# Side-chain swaps in a minibinder against an Acinetobacter ACT domain-containing protein

The target is an ACT domain-containing protein from the Acinetobacter calcoaceticus/baumannii complex; the sequence used may be a single domain of it.

Target sequence: RSVEADREMQPTRGQSVQIVVEAYDRRGLLKDLTQVIFSDQINIRQVNTISEADGIANMKLLIEVKGLAQLSKLLARLEQQ

Starting 75-residue binder: MKIKIPLAALKRIFKQNPEAYKAFKEVAKEQGAEDLLEAIEKEDDGEPKENGNAMSVSELRKFLKLVLKYLEEQQ

Here is the predicted structure of the unmutated complex.
Amino acid sequence: RSVEADREMQPTRGQSVQIVVEAYDRRGLLKDLTQVIFSDQINIRQVNTISEADGIANMKLLIEVKGLAQLSKLLARLEQQ
Amino acid sequence: MKIKIPLAALKRIFKQNPEAYKAFKEVAKEQGAEDLLEAIEKEDDGEPKENGNAMSVSELRKFLKLVLKYLEEQQ
Repeated sequence: RSVEADREMQPTRGQSVQIVVEAYDRRGLLKDLTQVIFSDQINIRQVNTISEADGIANMKLLIEVKGLAQLSKLLARLEQQ
Repeated sequence: MKIKIPLAALKRIFKQNPEAYKAFKEVAKEQGAEDLLEAIEKEDDGEPKENGNAMSVSELRKFLKLVLKYLEEQQ
């Protein structure tokens, strides 16, 4: 995490994009989400998870996206989950 | 499961991708979604805010497919 800012200053490599997932917390939820993201060759730069009282997880995923086509494909695959 | 993307994140993408932003504006005009454009432009593109405005991934995905098609057709 210590040098992530310097890598973000290279505009042709990728851009940090935050996505927020709200789902019923379950075993393997984070694993399933990260597997989809990794299968599209997208780096995950940061993950923040907050468990809420009603069994709901709120996950903020900071991902590295190289272009709109990559983002569009990822979003379609995440929707299939 | 609900997946959302903060509008501030979209604004940052568009600031670094002017051609994509131009395409997004044209698609939004064609789809009658100028209120979405206004909402994105109002966002502070600095640090993500905890209660910032967001759009569903489902809606964004549909828009991005149209934007990508528009960009491929542009001269």

The site comprises a target strand running from Q15 to A23 and a helical face bearing L68, L71, S72, L75, A76 and E79. The binder pairs its first strand with that strand and lays its fourth helix against that face.

All structures and binding outcomes here come from computation, not experiment. Every swap is in the binder, and each mutant is built on and compared with the working design, the best so far.

## 1. K2->R + K4->R

Predicted binding is essentially unchanged by this pair of swaps. Both strand positions keep their backbone hydrogen bonds, to target E22 and V20 respectively. Binder R2 adds a salt bridge with E22, to no evident benefit, and the starting binder remains the working design.

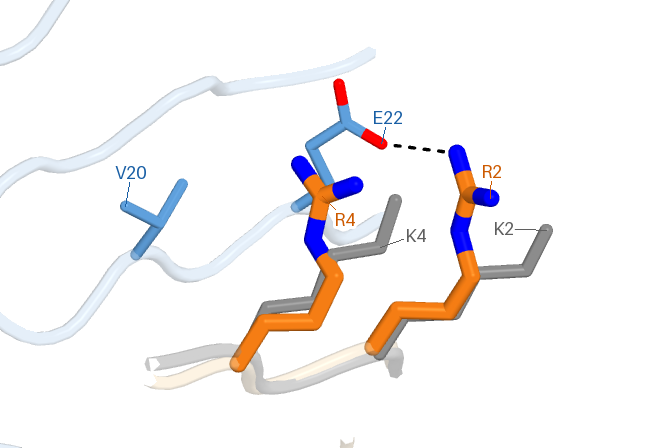
K2->R + K4->R near target V20 and E22, with old side chains gray, new ones orange and target residues blue, as in all close-ups. Dashes in these pictures mark polar contacts in a single prediction; the description keeps to bonds found in a majority of the models.

## 2. M1->D + N17->E + A20->Y

This mutant scores far below the working design. It has no reliable pose, so its contacts are unknown. Originally, binder M1 rests against target V21, A23, L33 and Q81, N17 hydrogen-bonds to target Q15, and A20 meets target L68. Charge in a largely nonpolar niche, or bulk at position 20, could be responsible.

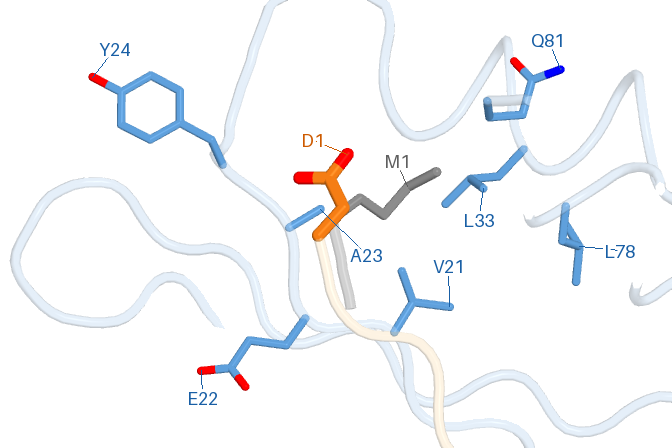
M1->D with target V21, A23, L33 and Q81.

## 3. K49->W + A54->K

The mutant scores about level with the working design and is not kept. Neither original residue holds a steady contact. Binder W49, in a loop, now lies across target Q18, Q46, K60, L61 and L62, while K54, on the second strand, reaches target V20. The extra contact brings no predicted gain.

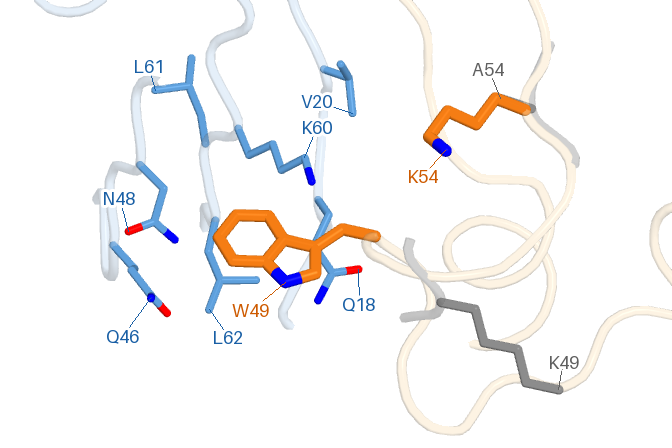
K49->W + A54->K near target Q18, V20, K60 and L62, with the old binder overlaid on the new pose.

## 4. M1->E + I3->L

Predicted affinity decreases with these swaps. Binder L3 meets target V21 and L78 just as isoleucine does. Binder E1 keeps target A23 and forms a salt bridge with R26, but gives up V21, L33 and Q81. The ion pair probably fails to repay the lost methionine packing.

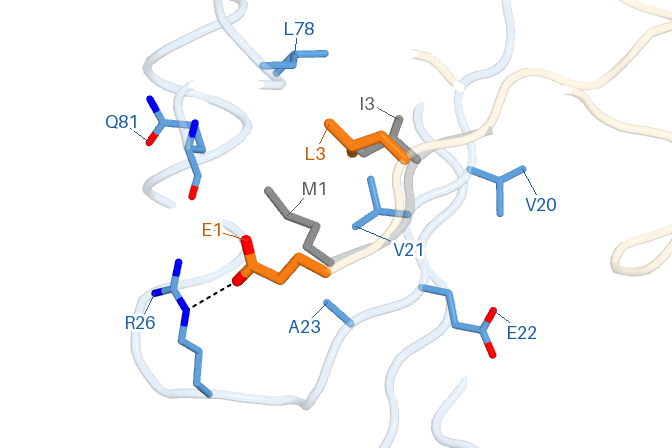
M1->E + I3->L among target V21, A23, R26 and L78.

## 5. V57->R + L64->Q + K65->D

This combination is expected to be a weaker binder. On the fourth helix, R57 loses valine's contacts with target L75 and E79, and Q64 only grazes the surface where leucine sat against target L68, L71 and S72. Binder position 65 has little contact either way. Polar side chains seem poorly suited to covering this leucine-rich face.

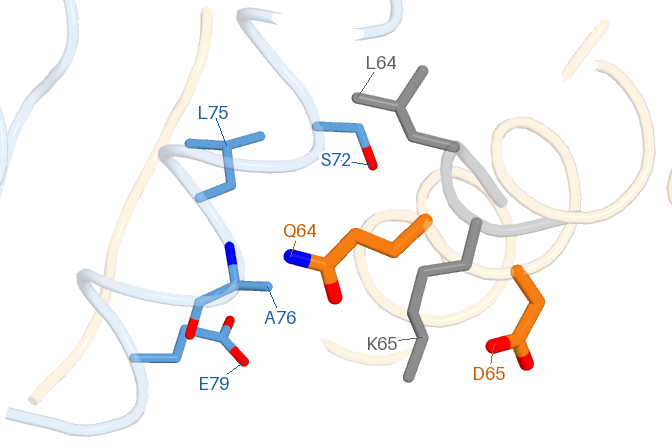
L64->Q + K65->D near target S72, L75, A76 and E79, with the old binder overlaid on the new pose.

## 6. K2->R + I3->M + K4->R

Predicted binding is stronger, and this mutant becomes the working design. Binder M3 retains target V21 and L78 and extends to I19 and E79. The arginines preserve the strand pairing, and elsewhere binder R12 gains a hydrogen bond to the target S16 backbone.

Since the arginines alone make no difference in mutant 1, the gain points to I3->M. Its longer, unbranched side chain plausibly fits better between the target's strand and helix.

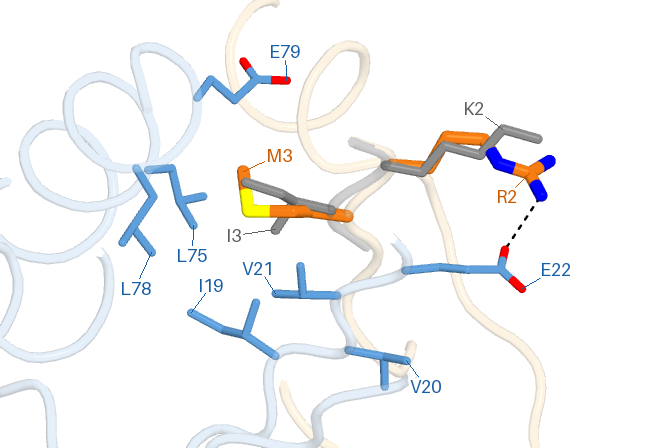
I3->M + K2->R with target I19, V21, E22, L78 and E79.

## 7. K49->W + V67->T

Predicted affinity holds steady, so the working design stays. Binder W49 again finds target Q18, Q46, K60 and L62 without a net benefit. On the fourth helix, T67 gives up only valine's marginal contact with target L68.

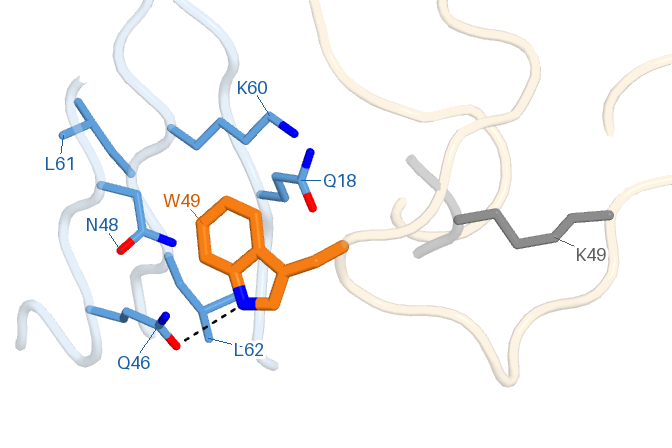
K49->W near target Q18, Q46, K60 and L62, with the old binder overlaid on the new pose.

## 8. R4->K + E19->H + R61->Q

These swaps leave predicted binding much the same and are not adopted. Binder Q61 still lies against target L75 and A76 but lacks arginine's salt bridge with E79. Binder K4 gains one with target E22, and position 19 stays off the interface. Either the bridges offset each other or neither matters much.

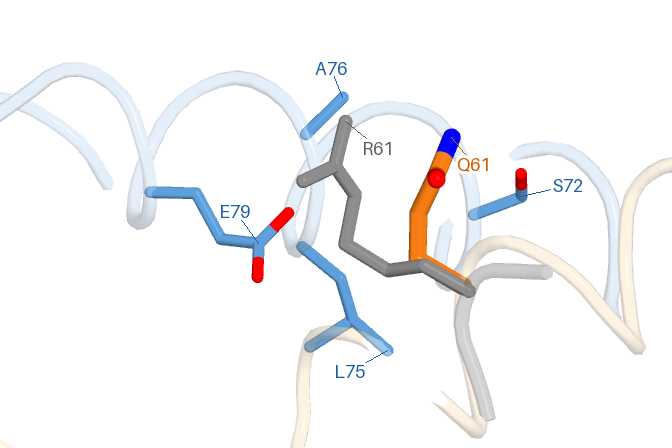
R61->Q facing target L75, A76 and E79.

## 9. M1->H + L68->W

The mutant scores below the working design. Binder H1 touches only target A23, whereas methionine also reaches V21, E79 and Q81. Binder W68, on the fourth helix, keeps leucine's partners, target L68 and A69. The contacts implicate position 1, although tryptophan's bulk may contribute.

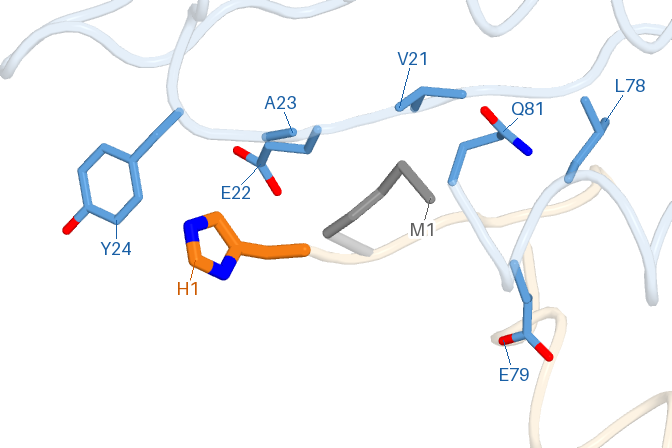
M1->H with target V21, A23, E79 and Q81.

## 10. E19->Y + S58->N

No appreciable change in predicted affinity follows, and neither swap is kept. Binder Y19, on the second helix, remains clear of the target. Binder N58 rests against target E79 and replaces serine's hydrogen bond to it with one involving backbone, apparently an even exchange.

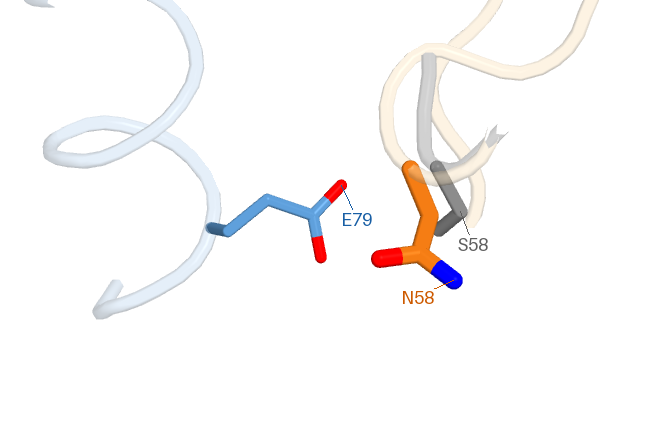
S58->N beside target E79.

## 11. K49->W + E50->N + L60->A

Predicted binding is weaker for this mutant. Binder W49 lies on target Q18, K60 and L62, and loop position 50 has no lasting contact before or after. On the fourth helix, A60 scarcely reaches target L75, which leucine covers, and binder I5 also loses L75. With K49->W tolerated in mutants 3 and 7, the shortened side chain is the likeliest cause.

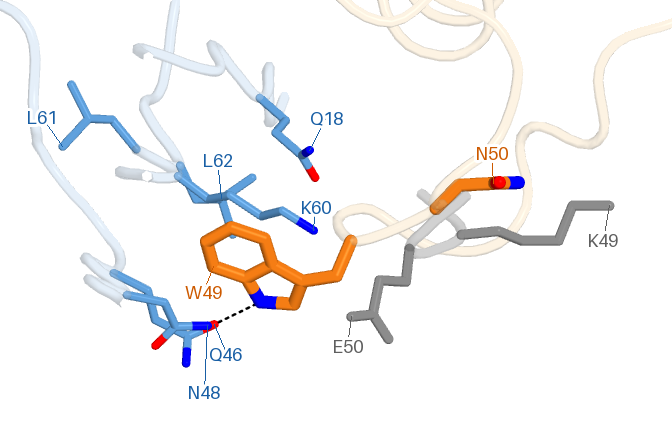
K49->W + E50->N near target Q18, K60 and L62, with the old binder overlaid on the new pose.

## 12. R2->N + Q16->N

This pair scores on a par with the working design, which is retained. Binder N2 keeps the backbone hydrogen bond to target E22, an interaction that needs no particular side chain. On the first helix, N16 is shorter than glutamine but still reaches target Q15.

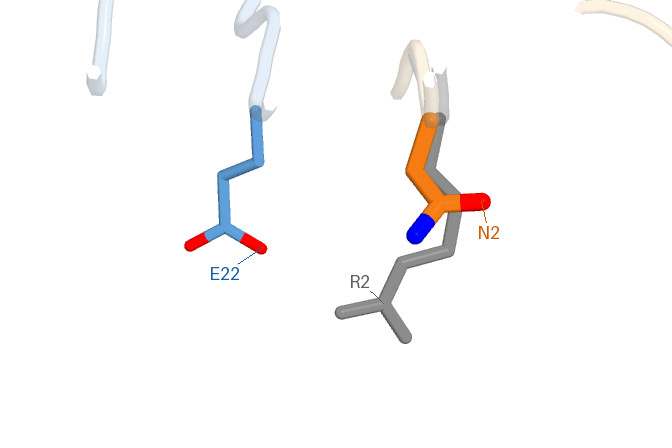
R2->N beside target E22.

## 13. M1->H + M3->I + I5->L

Predicted affinity decreases sharply. Binder H1 keeps only target A23, I3 loses target I19 and E79, and L5 shifts from target I19 and L75 to V17 and L71. The swaps together appear to loosen the packing along one face of the binder strand, though their shares cannot be separated.

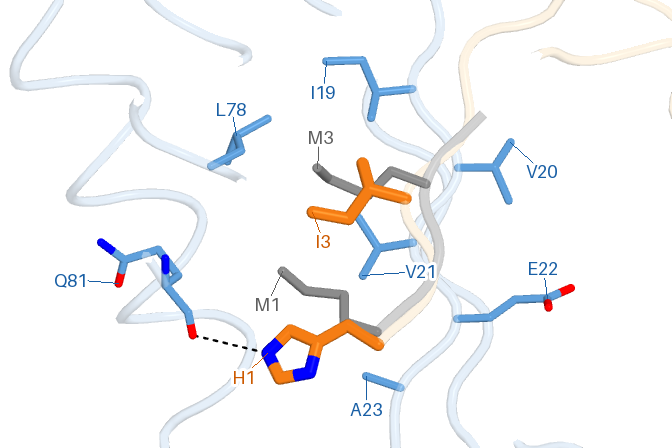
M3->I + M1->H among target I19, V21, A23 and L78.

## 14. F14->V + A54->K

The mutant scores above the working design and replaces it. Binder V14, on the first helix, keeps phenylalanine's contact with target L68, and K54 gains target V20. Binder I5, R12 and I13 also pick up target V17, Q15 and G67, respectively.

The smaller valine may let the helix settle closer. A54->K gives no predicted gain in mutant 3, but its companions differ there, so neither swap can take sole credit.

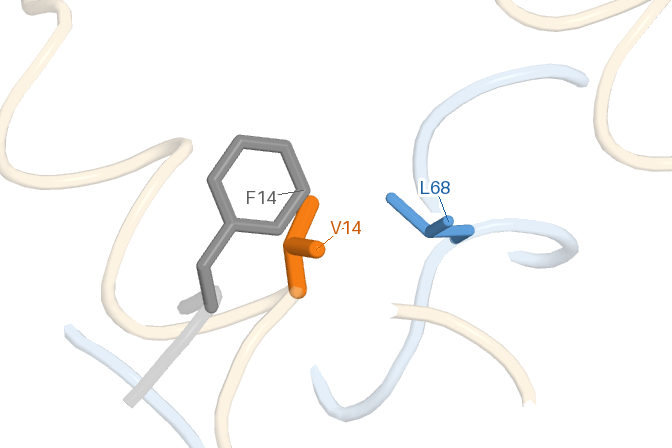
F14->V against target L68.

## 15. K49->W + L60->A

A weaker binder is expected from these swaps. Binder W49 now lies along target S16, V17 and Q18. As in mutant 11, A60 all but loses target L75, and binder I5 loses it too. The repeat, without E50->N, strengthens the inference that binder L60 supports this hydrophobic cluster.

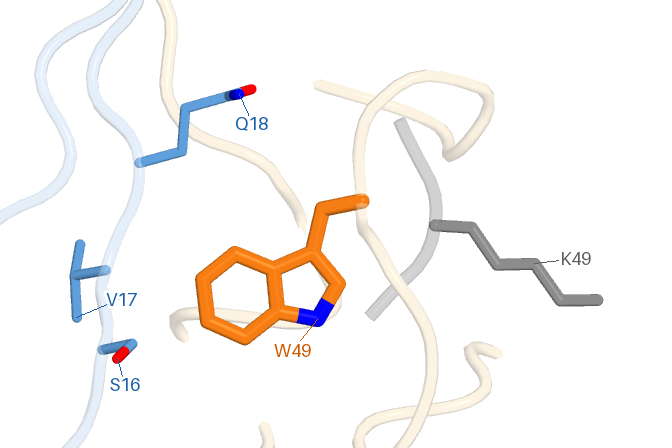
K49->W along target S16, V17 and Q18.

## 16. R2->L + P6->L + Q16->M

Predicted binding is much weaker, and no dependable pose emerges. In the working design, binder R2 pairs with target E22, P6 rests on target Q18, and Q16 hydrogen-bonds to target Q15 and the K66 backbone. Methionine cannot reproduce glutamine's polar bonds, and removing proline may alter the strand's end, but the cause is unresolved.

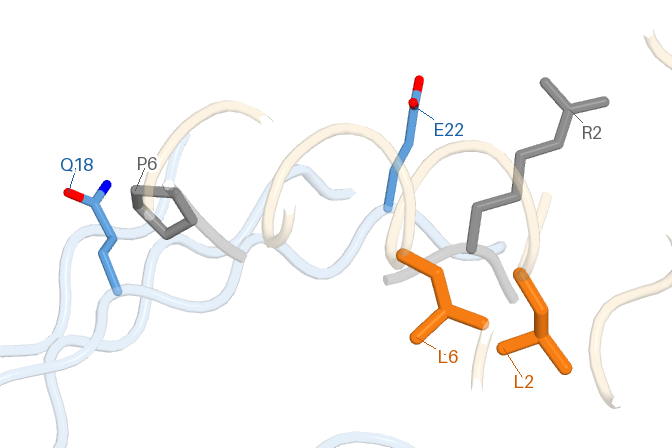
R2->L + P6->L near target Q18 and E22.

## 17. I13->D + L68->K

Here predicted affinity decreases steeply, and the binder cannot be placed with confidence. Before the swaps, binder I13 nestles among target Q15, V17, V65, G67 and L68, while binder L68 covers target L68 and A69. Both swaps put charge on a mostly nonpolar patch, where shedding water is probably costly.

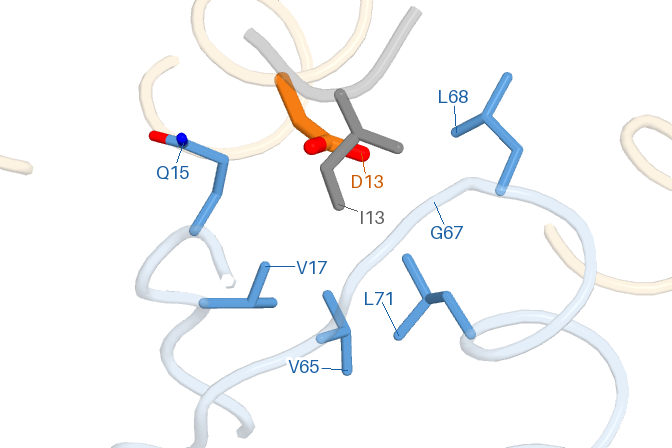
I13->D among target Q15, V17, V65, G67 and L68.

## What the predictions favor

The best design overall is mutant 14, which carries K2->R + I3->M + K4->R + F14->V + A54->K. It scores far above the starting binder, and its interface is modelled with confidence.

Final sequence: MRMRIPLAALKRIVKQNPEAYKAFKEVAKEQGAEDLLEAIEKEDDGEPKENGNKMSVSELRKFLKLVLKYLEEQQ

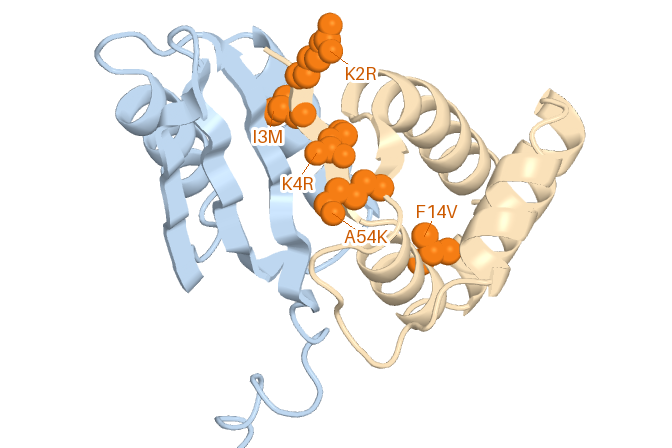
The whole final complex, with the target pale blue, the binder pale orange and side chains that differ from the start as orange spheres.

The predictions favor a paired strand with close hydrophobic packing. Binder positions 2 and 4 supply backbone hydrogen bonds to target E22 and V20 and tolerate the polar side chains tried. Flexible methionines at binder positions 1 and 3, with isoleucine at 5, cover target V17, I19, V21, A23, L75 and L78.

On the binder's helices, the preferred set is aliphatic: I13 and V14 near target L68, and V57, L60, L64 and L68 along the target's helical face. At the rim, polar binder R12 and Q16 hydrogen-bond to target Q15, and K54 rests on target V20.

The changes to avoid, judging from combined swaps, are acidic residues or histidine at binder position 1, alanine at 60, and charged or polar groups at 13, 57, 64 and 68. Extra salt bridges and a tryptophan at loop position 49 bring no evident gain in predicted binding.